# Engineering an antibody Fv against TnpV

The target was the TnpV protein from Lachnospiraceae.

Target sequence: MAIAISYHKGEYGMMYPNIEAEQEKLRLGKFGIMAMEYLEQNHRGRYQMLKMMGRLNEVLQPVEEEANQLLEATVKAYLKKHQPKQKDSTMEMWKIREQAQRTAEETVMAEVINKYH

Starting Fv, with its heavy chain (HC) and light chain (LC) each numbered sequentially: VH: EVQLQESGPSLVKPSQTLSLTCSVTGDSVSSNEWSWIRKFPGNKLEYMGYIGGSGYTIYHPSLKSRISITRDTSKNQHYLQLSSVTTEDTATYYCANTRKGYWGEGTLVTVSA VL: DIVLTQSPATLSVTPGDSVSLSCRASQSVIPALHWYQQKSHESPRLLIKYALLRASGIPSRFSGSGSGTDFTLSINSVETEDFGMYFCQQSRGDNYTFGGGTKLEIK

Modelled complex:
Amino acid sequence: MAIAISYHKGEYGMMYPNIEAEQEKLRLGKFGIMAMEYLEQNHRGRYQMLKMMGRLNEVLQPVEEEANQLLEATVKAYLKKHQPKQKDSTMEMWKIREQAQRTAEETVMAEVINKYH
Amino acid sequence: EVQLQESGPSLVKPSQTLSLTCSVTGDSVSSNEWSWIRKFPGNKLEYMGYIGGSGYTIYHPSLKSRISITRDTSKNQHYLQLSSVTTEDTATYYCANTRKGYWGEGTLVTVSA
Amino acid sequence: DIVLTQSPATLSVTPGDSVSLSCRASQSVIPALHWYQQKSHESPRLLIKYALLRASGIPSRFSGSGSGTDFTLSINSVETEDFGMYFCQQSRGDNYTFGGGTKLEIK
């Protein structure tokens, strides 16, 4: 998606670009937003350039996809390894799934979000 | 549709620098990881290195002293340079984005006197 | 380096057989383990990402399992188009590595 650049006319007829780029409509989930925050905090010049060019979605959507893929795989591996003692216990199953989610999110943060280049 | 295409010489003499270009269409080289991988005779694959979205590079330790991966975002290309080649560098060279599963067709480079 | 050891080196089968290919890592790669197919004169093709996830367009006869250090690619009812090389690749560390490959060939 390309940045749309608008112009305004100055006092002497010259055309000047507006100092703010058209704001990009972000299409990111939780992990994409976290990766955006990581990029802003650790690569601020690059972040500002991408934001002005309207290319944040292009750069961050792949990171969102990677994070969700690793999350899914890690949750599945955890659930296979940690089965409830009582197959029909909804409370035990909920607790196992909650721990699976927490563990997987910690992994995604360490292996994808906080290592994003 | 994303397409990757390698270009460069197919024959290089020992001690010279191997230079290859990857031309990318349908995606941007300023996003995600863009990689070079080679396949030796005998079907052994080596992940040579990559350039990330920030311009940060990661190289295989055995190649670190003689490899360079760079990019030109205005041409949407990334490049491999491998210096001081020997016959052991004879391989098919691929450019790739392995996170998305995109691979070029590969180009055979023979290092021979 | 994280070393990936694939076995067997060669697997000879008749179309219709079901097979399993092994990849063992020298240290945990969590599920950051991926499977590729490479047929003669073609580029590698991603089959399974993150040990378990079929890539887009990959037939359901391909499946992956495992975590940590031991991983398996399964092919249920091998088809003639499946013959070729199969590689695992890990992406946990900065230094990505490939396994040595398993050749799947017609018996």
């Amino acid at each position: 998606m390309a940045i749309a650049i608008s112009y305004h006319k100055g006092e002497y007829g010259m055309m000047y670009p507006n100092i703010e780029a058209e704001q990009e409509k972000l299409r990111l989930g939780k992990f994409g937003i976290m990766a955006m925050e990581y990029l802003e905090q650790n690569h601020r010049g690059r972040y500002q350039m991408l934001k002005m060019m309207g290319r944040l979605n292009e750069v961050l959507q792949p990171v969102e996809e990677e994070a969700n893929q690793l999350l899914e795989a890690t949750v599945k591996a955890y659930l296979k390894k940690h089965q409830p003692k009582q197959k029909d216990s909804t409370m035990e199953m909920w607790k196992i799934r909650e721990q699976a989610q927490r563990t997987a999110e910690e992994t995604v943060m360490a292996e994808v979000i906080n290592k994003y280049h | 549709e994303v397409q990757l295409q390698e270009s460069g010489p197919s024959l290089v003499k020992p001690s010279q620098t191997l230079s290859l270009t990857c031309s990318v269409t349908g995606d941007s080289v300023s996003s995600n990881e863009w990689s070079w991988i080679r396949k030796f005779p005998g079907n052994k694959l080596e992940y040579m290195g990559y350039i990330g979205g920030s311009g940060y590079t990661i190289y295989h330790p055995s190649l670190k002293s003689r490899i360079s991966i760079t990019r030109d975002t205005s041409k949407n290309q990334h490049y491999l340079q491998l210096s001081s080649v020997t016959t052991e560098d004879t391989a098919t060279y691929y450019c790739a984005n392995t996170r998305k599963g995109y691979w070029g067709e590969g180009t055979l480079v023979t290092v021979s006197a | 380096d994280i070393v990936l050891t694939q076995s067997p080196a060669t697997l000879s089968v008749t179309p219709g057989d079901s097979v399993s290919l092994s990849c063992r890592a020298s240290q945990s790669v969590i599920p950051a383990l991926h499977w590729y197919q490479q047929k003669s004169h073609e580029s590698p093709r991603l089959l399974i990402k993150y040990a378990l996830l079929r890539a887009s367009g990959i037939p359901s006869r391909f499946s992956g399992s495992g975590s940590g250090t031991d991983f398996t690619l399964s092919i249920n009812s091998v088809e003639t188009e499946d013959f070729g090389m199969y590689f695992c690749q890990q992406s946990r560390g900065d230094n990505y590595t490939f396994g040595g490959g398993t050749k799947l060939e017609i018996k």

Every structure and binding effect described here was predicted by computation, not measured.

## Design 1: LC Pro31→Leu

Versus the starting Fv, the LC Pro31→Leu variant was predicted to be about an equally good binder. In CDR-L1, the proline had rested against target Leu70 and Ala73. Leucine kept the contact with Ala73 but traded Leu70 for Thr74 and Ala77, farther along the target helix. Additional packing appeared elsewhere, including between LC Leu52 and target Ala77, yet brought no clear benefit. The starting Fv was retained.

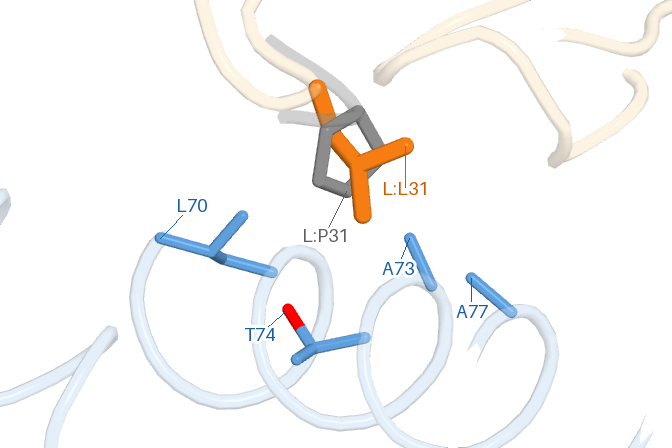
LC Pro31→Leu, with the old side chain in gray, the new one in orange and target Leu70, Ala73, Thr74 and Ala77 in blue. In every panel, a dashed line is a polar contact in that particular model; some don't hold up in repeat predictions, and the text doesn't count them.

## Design 2: HC Gly52→Asp

In the predictions, the HC Gly52→Asp variant looked like a far worse binder than the starting Fv. This CDR-H2 glycine had only grazed His117, the last residue of the target. The variant could not be placed reliably on the target, so its contacts were unknown. A charged carboxylate may have been hard to accommodate where there had been no side chain, but this remained conjecture. The replacement was discarded.

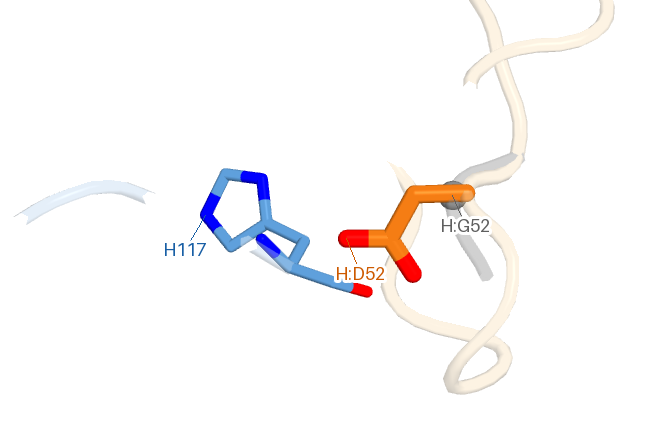
HC Gly52→Asp near target His117, with the variant laid onto the earlier design's pose.

## Design 3: HC Gly52→Ser

Engineered into the starting Fv, the HC Gly52→Ser replacement tightened predicted binding to the target. The contacts did not explain why. Whereas glycine had brushed target His117, serine made no persistent contact with the target. In addition, HC Ser31 lost its packing against target Val59, and HC Ser54 lost a hydrogen bond to the backbone of target His117. A small, neutral side chain may have supported the loop in a way that the charged aspartate could not. This variant became the best design so far.

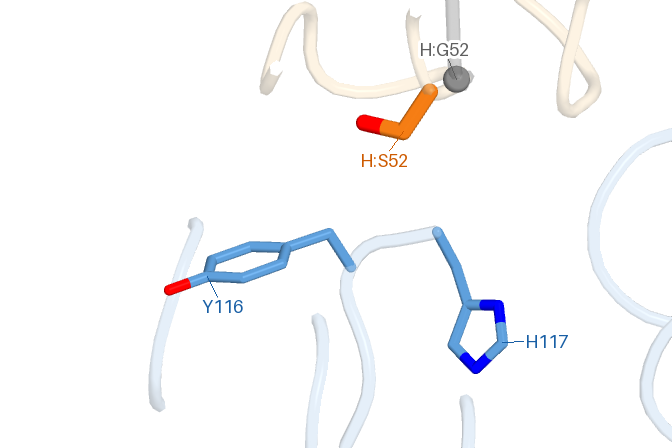
HC Gly52→Ser, shown with target Tyr116 and His117.

## Design 4: LC Ala32→Met

Versus the best design so far, the LC Ala32→Met variant was predicted to be the stronger binder. Alanine at this CDR-L1 position had made no lasting contact, whereas the longer, flexible methionine reached target Leu70 and Glu111. It probably filled vacant space between them, since both a leucine and the methylene groups of a glutamate offer nonpolar surface.

The Fv also shifted on the target, so the gain may not have been purely local. Among the changes, HC Ser54 recovered its hydrogen bond to target His117, while HC Ser28 lost one to target Arg55. LC Met32 was carried forward alongside HC Ser52.

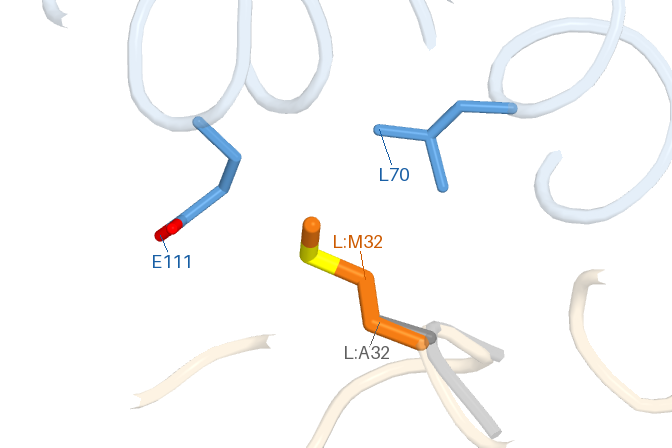
LC Ala32→Met, shown with target Leu70 and Glu111.

## Design 5: LC Tyr50→Asn

As modelled, the LC Tyr50→Asn variant looked like a worse binder than the best design so far. The CDR-L2 tyrosine had done two jobs, forming a hydrogen bond to target Glu66 and lying against target Gln69 and Leu70. Asparagine kept only the Leu70 contact. Although an amide can form hydrogen bonds, this one apparently lacked the reach and broad surface of the phenol ring. Tyrosine was kept.

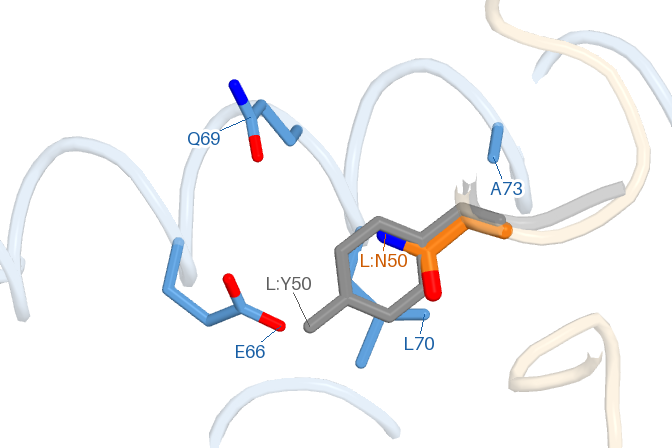
LC Tyr50→Asn, shown with target Glu66, Gln69, Leu70 and Ala73.

## Design 6: HC Arg99→Asn

Introduced into the best design so far, the HC Arg99→Asn replacement greatly loosened predicted binding. From CDR-H3, the arginine had packed against target Glu66 and formed a salt bridge with it. With the short, neutral asparagine, both interactions disappeared and the Fv settled into a different pose, in which the new residue made a backbone hydrogen bond to target Gln41. The movement suggested that arginine had helped to position the whole Fv. The replacement was rejected.

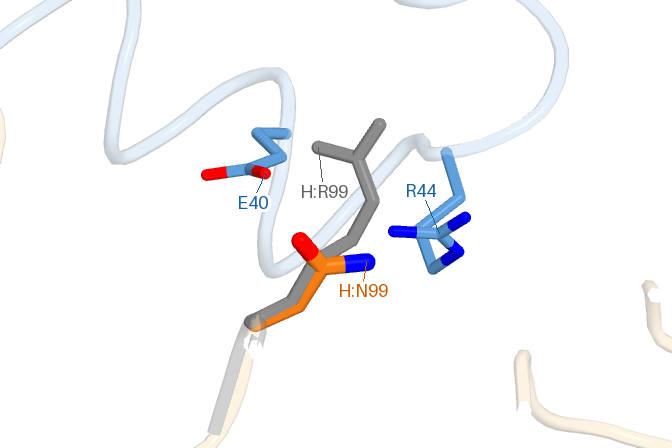
HC Arg99→Asn near target Glu40 and Arg44, with the old binder laid onto the new pose.

## Design 7: LC Lys49→Met

Compared with the best design so far, the LC Lys49→Met variant was computed to be the weaker binder. Although it belonged to the framework, the lysine had formed a salt bridge with target Glu66 and had both hydrogen-bonded to and packed against target Gln69. Methionine merely skimmed Gln69. Because it approximates the length of lysine without the ammonium group, the result pointed to charge and hydrogen bonding as the useful properties. Lysine stayed.

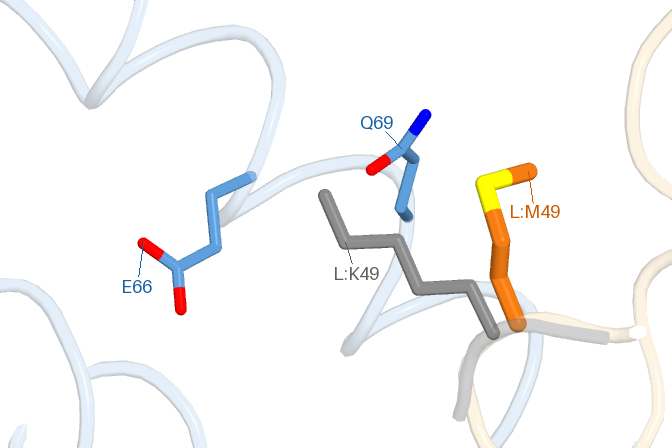
LC Lys49→Met, shown with target Glu66 and Gln69.

## Design 8: LC Lys49→Thr

The LC Lys49→Thr variant looked, by prediction, like a worse binder than the best design so far. Threonine gave up the salt bridge to target Glu66 and the hydrogen bond to target Gln69, which it scarcely reached. Thus neither a long nonpolar side chain nor a short polar one substituted for lysine, suggesting that the site called for length and positive charge together. Lysine was again retained.

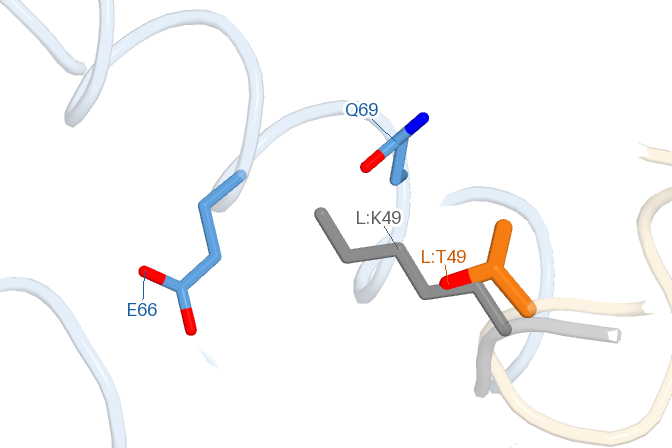
LC Lys49→Thr, shown with target Glu66 and Gln69.

## Design 9: LC Pro31→Val

Built into the best design so far, the LC Pro31→Val replacement strengthened predicted binding. In this background, proline had touched target Leu70, Ala73 and Thr74; valine touched only the latter two. LC Tyr50 gained packing against target Glu66, while LC Ile30 and LC Arg92 lost theirs against target Glu111.

These contacts alone did not account for the improvement. The compact, branched valine may have suited the helix surface better than either the constrained proline or the longer leucine. Leucine, however, had been tested before HC Ser52 and the neighbouring LC Met32 were present, so the comparison was imperfect. The valine variant became the best design so far.

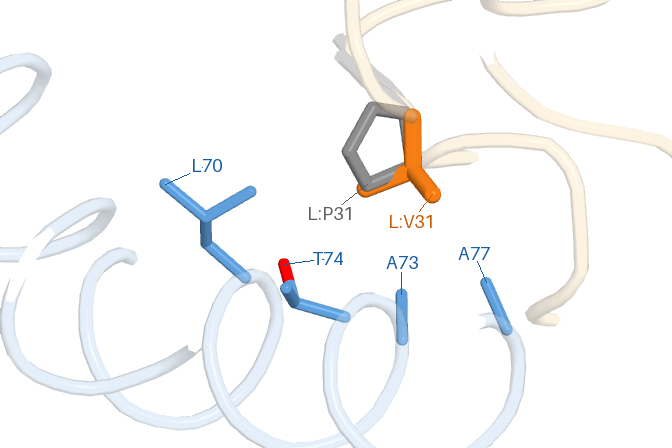
LC Pro31→Val, shown with target Leu70, Ala73, Thr74 and Ala77.

## Design 10: LC Leu52→Val

Versus the best design so far, the LC Leu52→Val variant was expected to bind about equally well. The CDR-L2 leucine had covered target Ala73, Lys76 and Ala77. The shorter valine held the first two and let go of Ala77, while LC Ile30 regained contact with target Glu111. Either aliphatic side chain seemed adequate for this patch, and leucine remained in place.

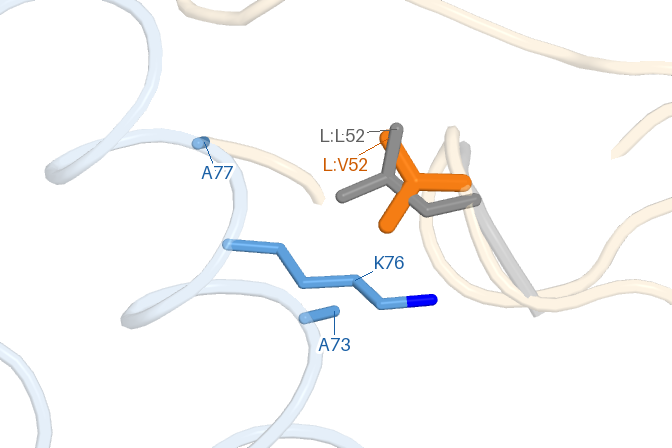
LC Leu52→Val, shown with target Ala73, Lys76 and Ala77.

## Design 11: HC Ser31→Tyr

In the predictions, the HC Ser31→Tyr variant looked like neither a better nor a worse binder than the best design so far. Serine in CDR-H1 had sat against target Glu58 and Val59. Tyrosine preserved those contacts, added packing against target Arg55 and formed hydrogen bonds to target Arg55 and Glu58. One possible reason this brought no gain was that exposed charged residues are already well hydrated, so new hydrogen bonds largely replace those made to water. Serine was kept.

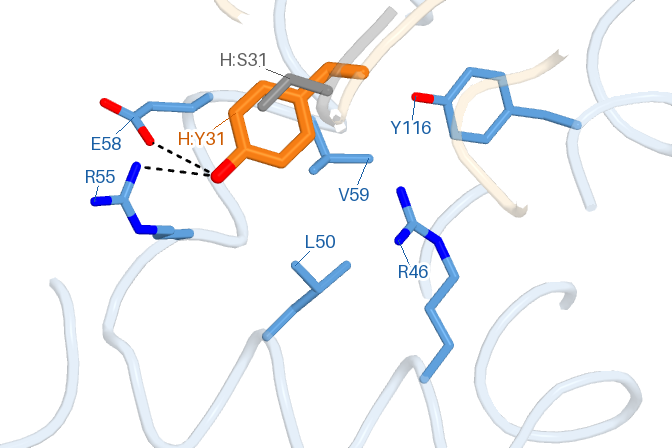
HC Ser31→Tyr, shown with target residues including Arg55, Glu58 and Val59.

## Design 12: HC Gly53→Ala

Engineered into the best design so far, the HC Gly53→Ala replacement left predicted binding essentially unchanged. The CDR-H2 glycine had made a backbone hydrogen bond to target Arg46. Alanine bonded to target Arg55 instead and also lay against target Val59. The backbone hydrogen bond of HC Ser30 switched between the same two arginines. The region appeared to have exchanged one polar network for another of similar value, and the replacement was not carried forward.

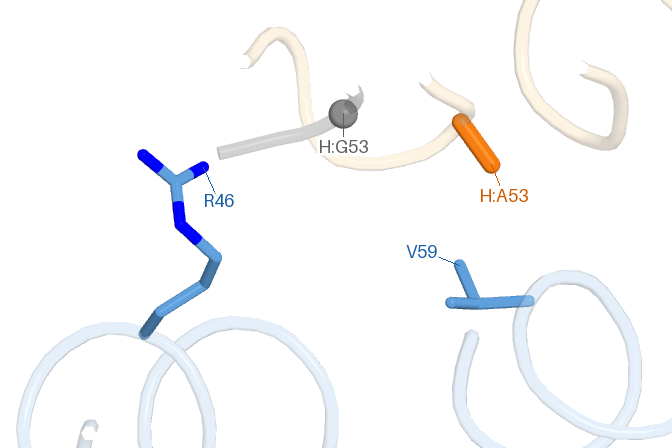
HC Gly53→Ala, shown with target Arg46 and Val59.

## Design 13: LC Arg92→His

Relative to the best design so far, the LC Arg92→His variant was predicted to be a comparable binder. The CDR-L3 arginine had formed a salt bridge with target Glu111, and histidine formed a hydrogen bond with the same residue. Since histidine is mostly uncharged at neutral pH, a full positive charge seemed dispensable here. With nothing gained, arginine was retained.

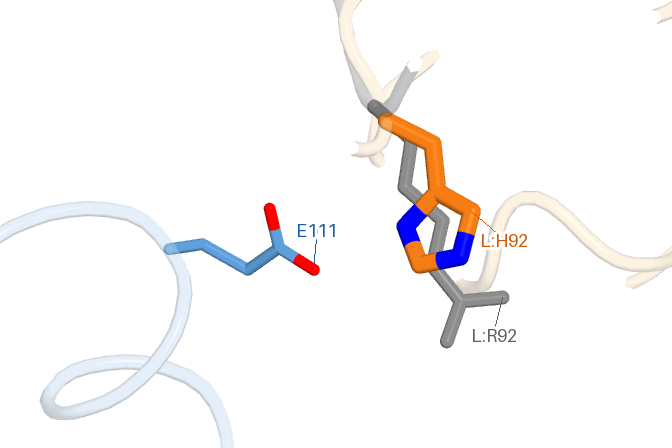
LC Arg92→His, shown with target Glu111.

## Design 14: LC Arg92→Asn

As modelled, the LC Arg92→Asn variant looked like a poorer binder than the best design so far. The salt bridge to target Glu111 gave way to only a glancing contact. Taken with the histidine result, this suggested that the position needed a hydrogen-bond donor able to reach the carboxylate, and that asparagine fell short. The replacement was discarded.

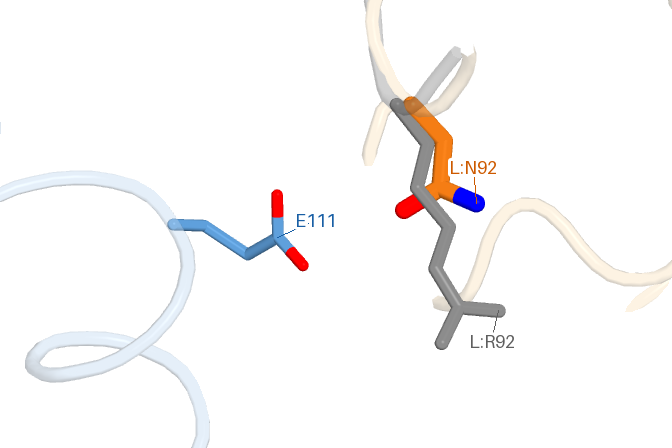
LC Arg92→Asn, shown with target Glu111.

## Design 15: LC Leu53→Glu

Placed in the best design so far, the LC Leu53→Glu replacement sharply weakened predicted binding. This CDR-L2 leucine had nestled against target Gln69, Glu72 and Ala73. Glutamate packed only against Gln69 and brought its negative charge close to that of Glu72. Nearby, LC Lys49 lost its packing against target Gln69, as did LC Leu52 against target Ala77. Charge repulsion and the loss of nonpolar surface probably acted together. Leucine was kept.

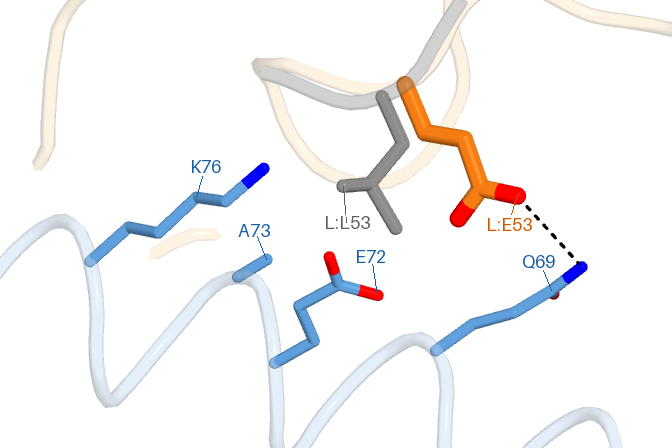
LC Leu53→Glu, shown with target Gln69, Glu72, Ala73 and Lys76.

## HC Gly52→Ser / LC Pro31→Val / LC Ala32→Met

The best design overall was design 9, which combined these three replacements. It was predicted to bind far better than the starting Fv, and its interface was modelled with confidence.

Final sequence: VH: EVQLQESGPSLVKPSQTLSLTCSVTGDSVSSNEWSWIRKFPGNKLEYMGYISGSGYTIYHPSLKSRISITRDTSKNQHYLQLSSVTTEDTATYYCANTRKGYWGEGTLVTVSA VL: DIVLTQSPATLSVTPGDSVSLSCRASQSVIVMLHWYQQKSHESPRLLIKYALLRASGIPSRFSGSGSGTDFTLSINSVETEDFGMYFCQQSRGDNYTFGGGTKLEIK

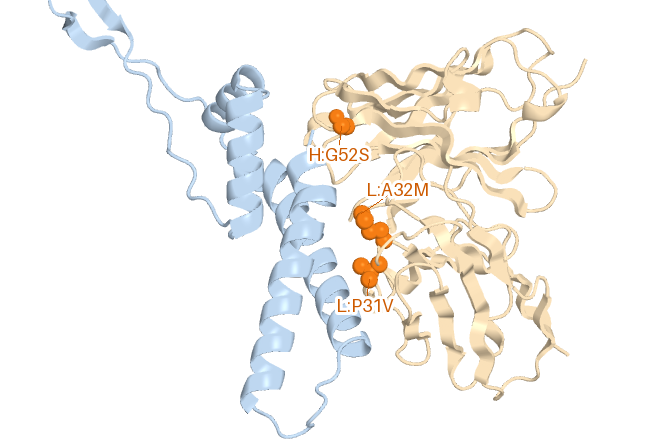
The whole final complex, with the target in pale blue, the Fv in pale orange and the side chains of HC Ser52, LC Val31 and LC Met32 as orange spheres.

## What TnpV wanted from a binder

The predictions favored an interface centred on the helical stretch of the target from Glu66 to Ala77. Around target Glu66 and Gln69, they preferred long, positively charged side chains at HC 99 and LC 49 and a tyrosine at LC 50, although HC Arg99 showed only packing against Glu66 in the final model. Along the same stretch they favored nonpolar residues: valine at LC 31, leucine at LC 53, leucine or valine at LC 52, and a methionine at LC 32 long enough to span target Leu70 and Glu111. Target Glu111 was also best served by a donor that could reach it from LC 92, either arginine or histidine. At HC 52, serine was preferred despite making no lasting contact.

The predictions argued against acidic residues at HC 52 and LC 53, neutral replacements at HC 99 and LC 49, and shortening LC 50 or LC 92 to asparagine. Larger side chains at HC 31 and HC 53 were tolerated, but their additional contacts did not improve predicted binding.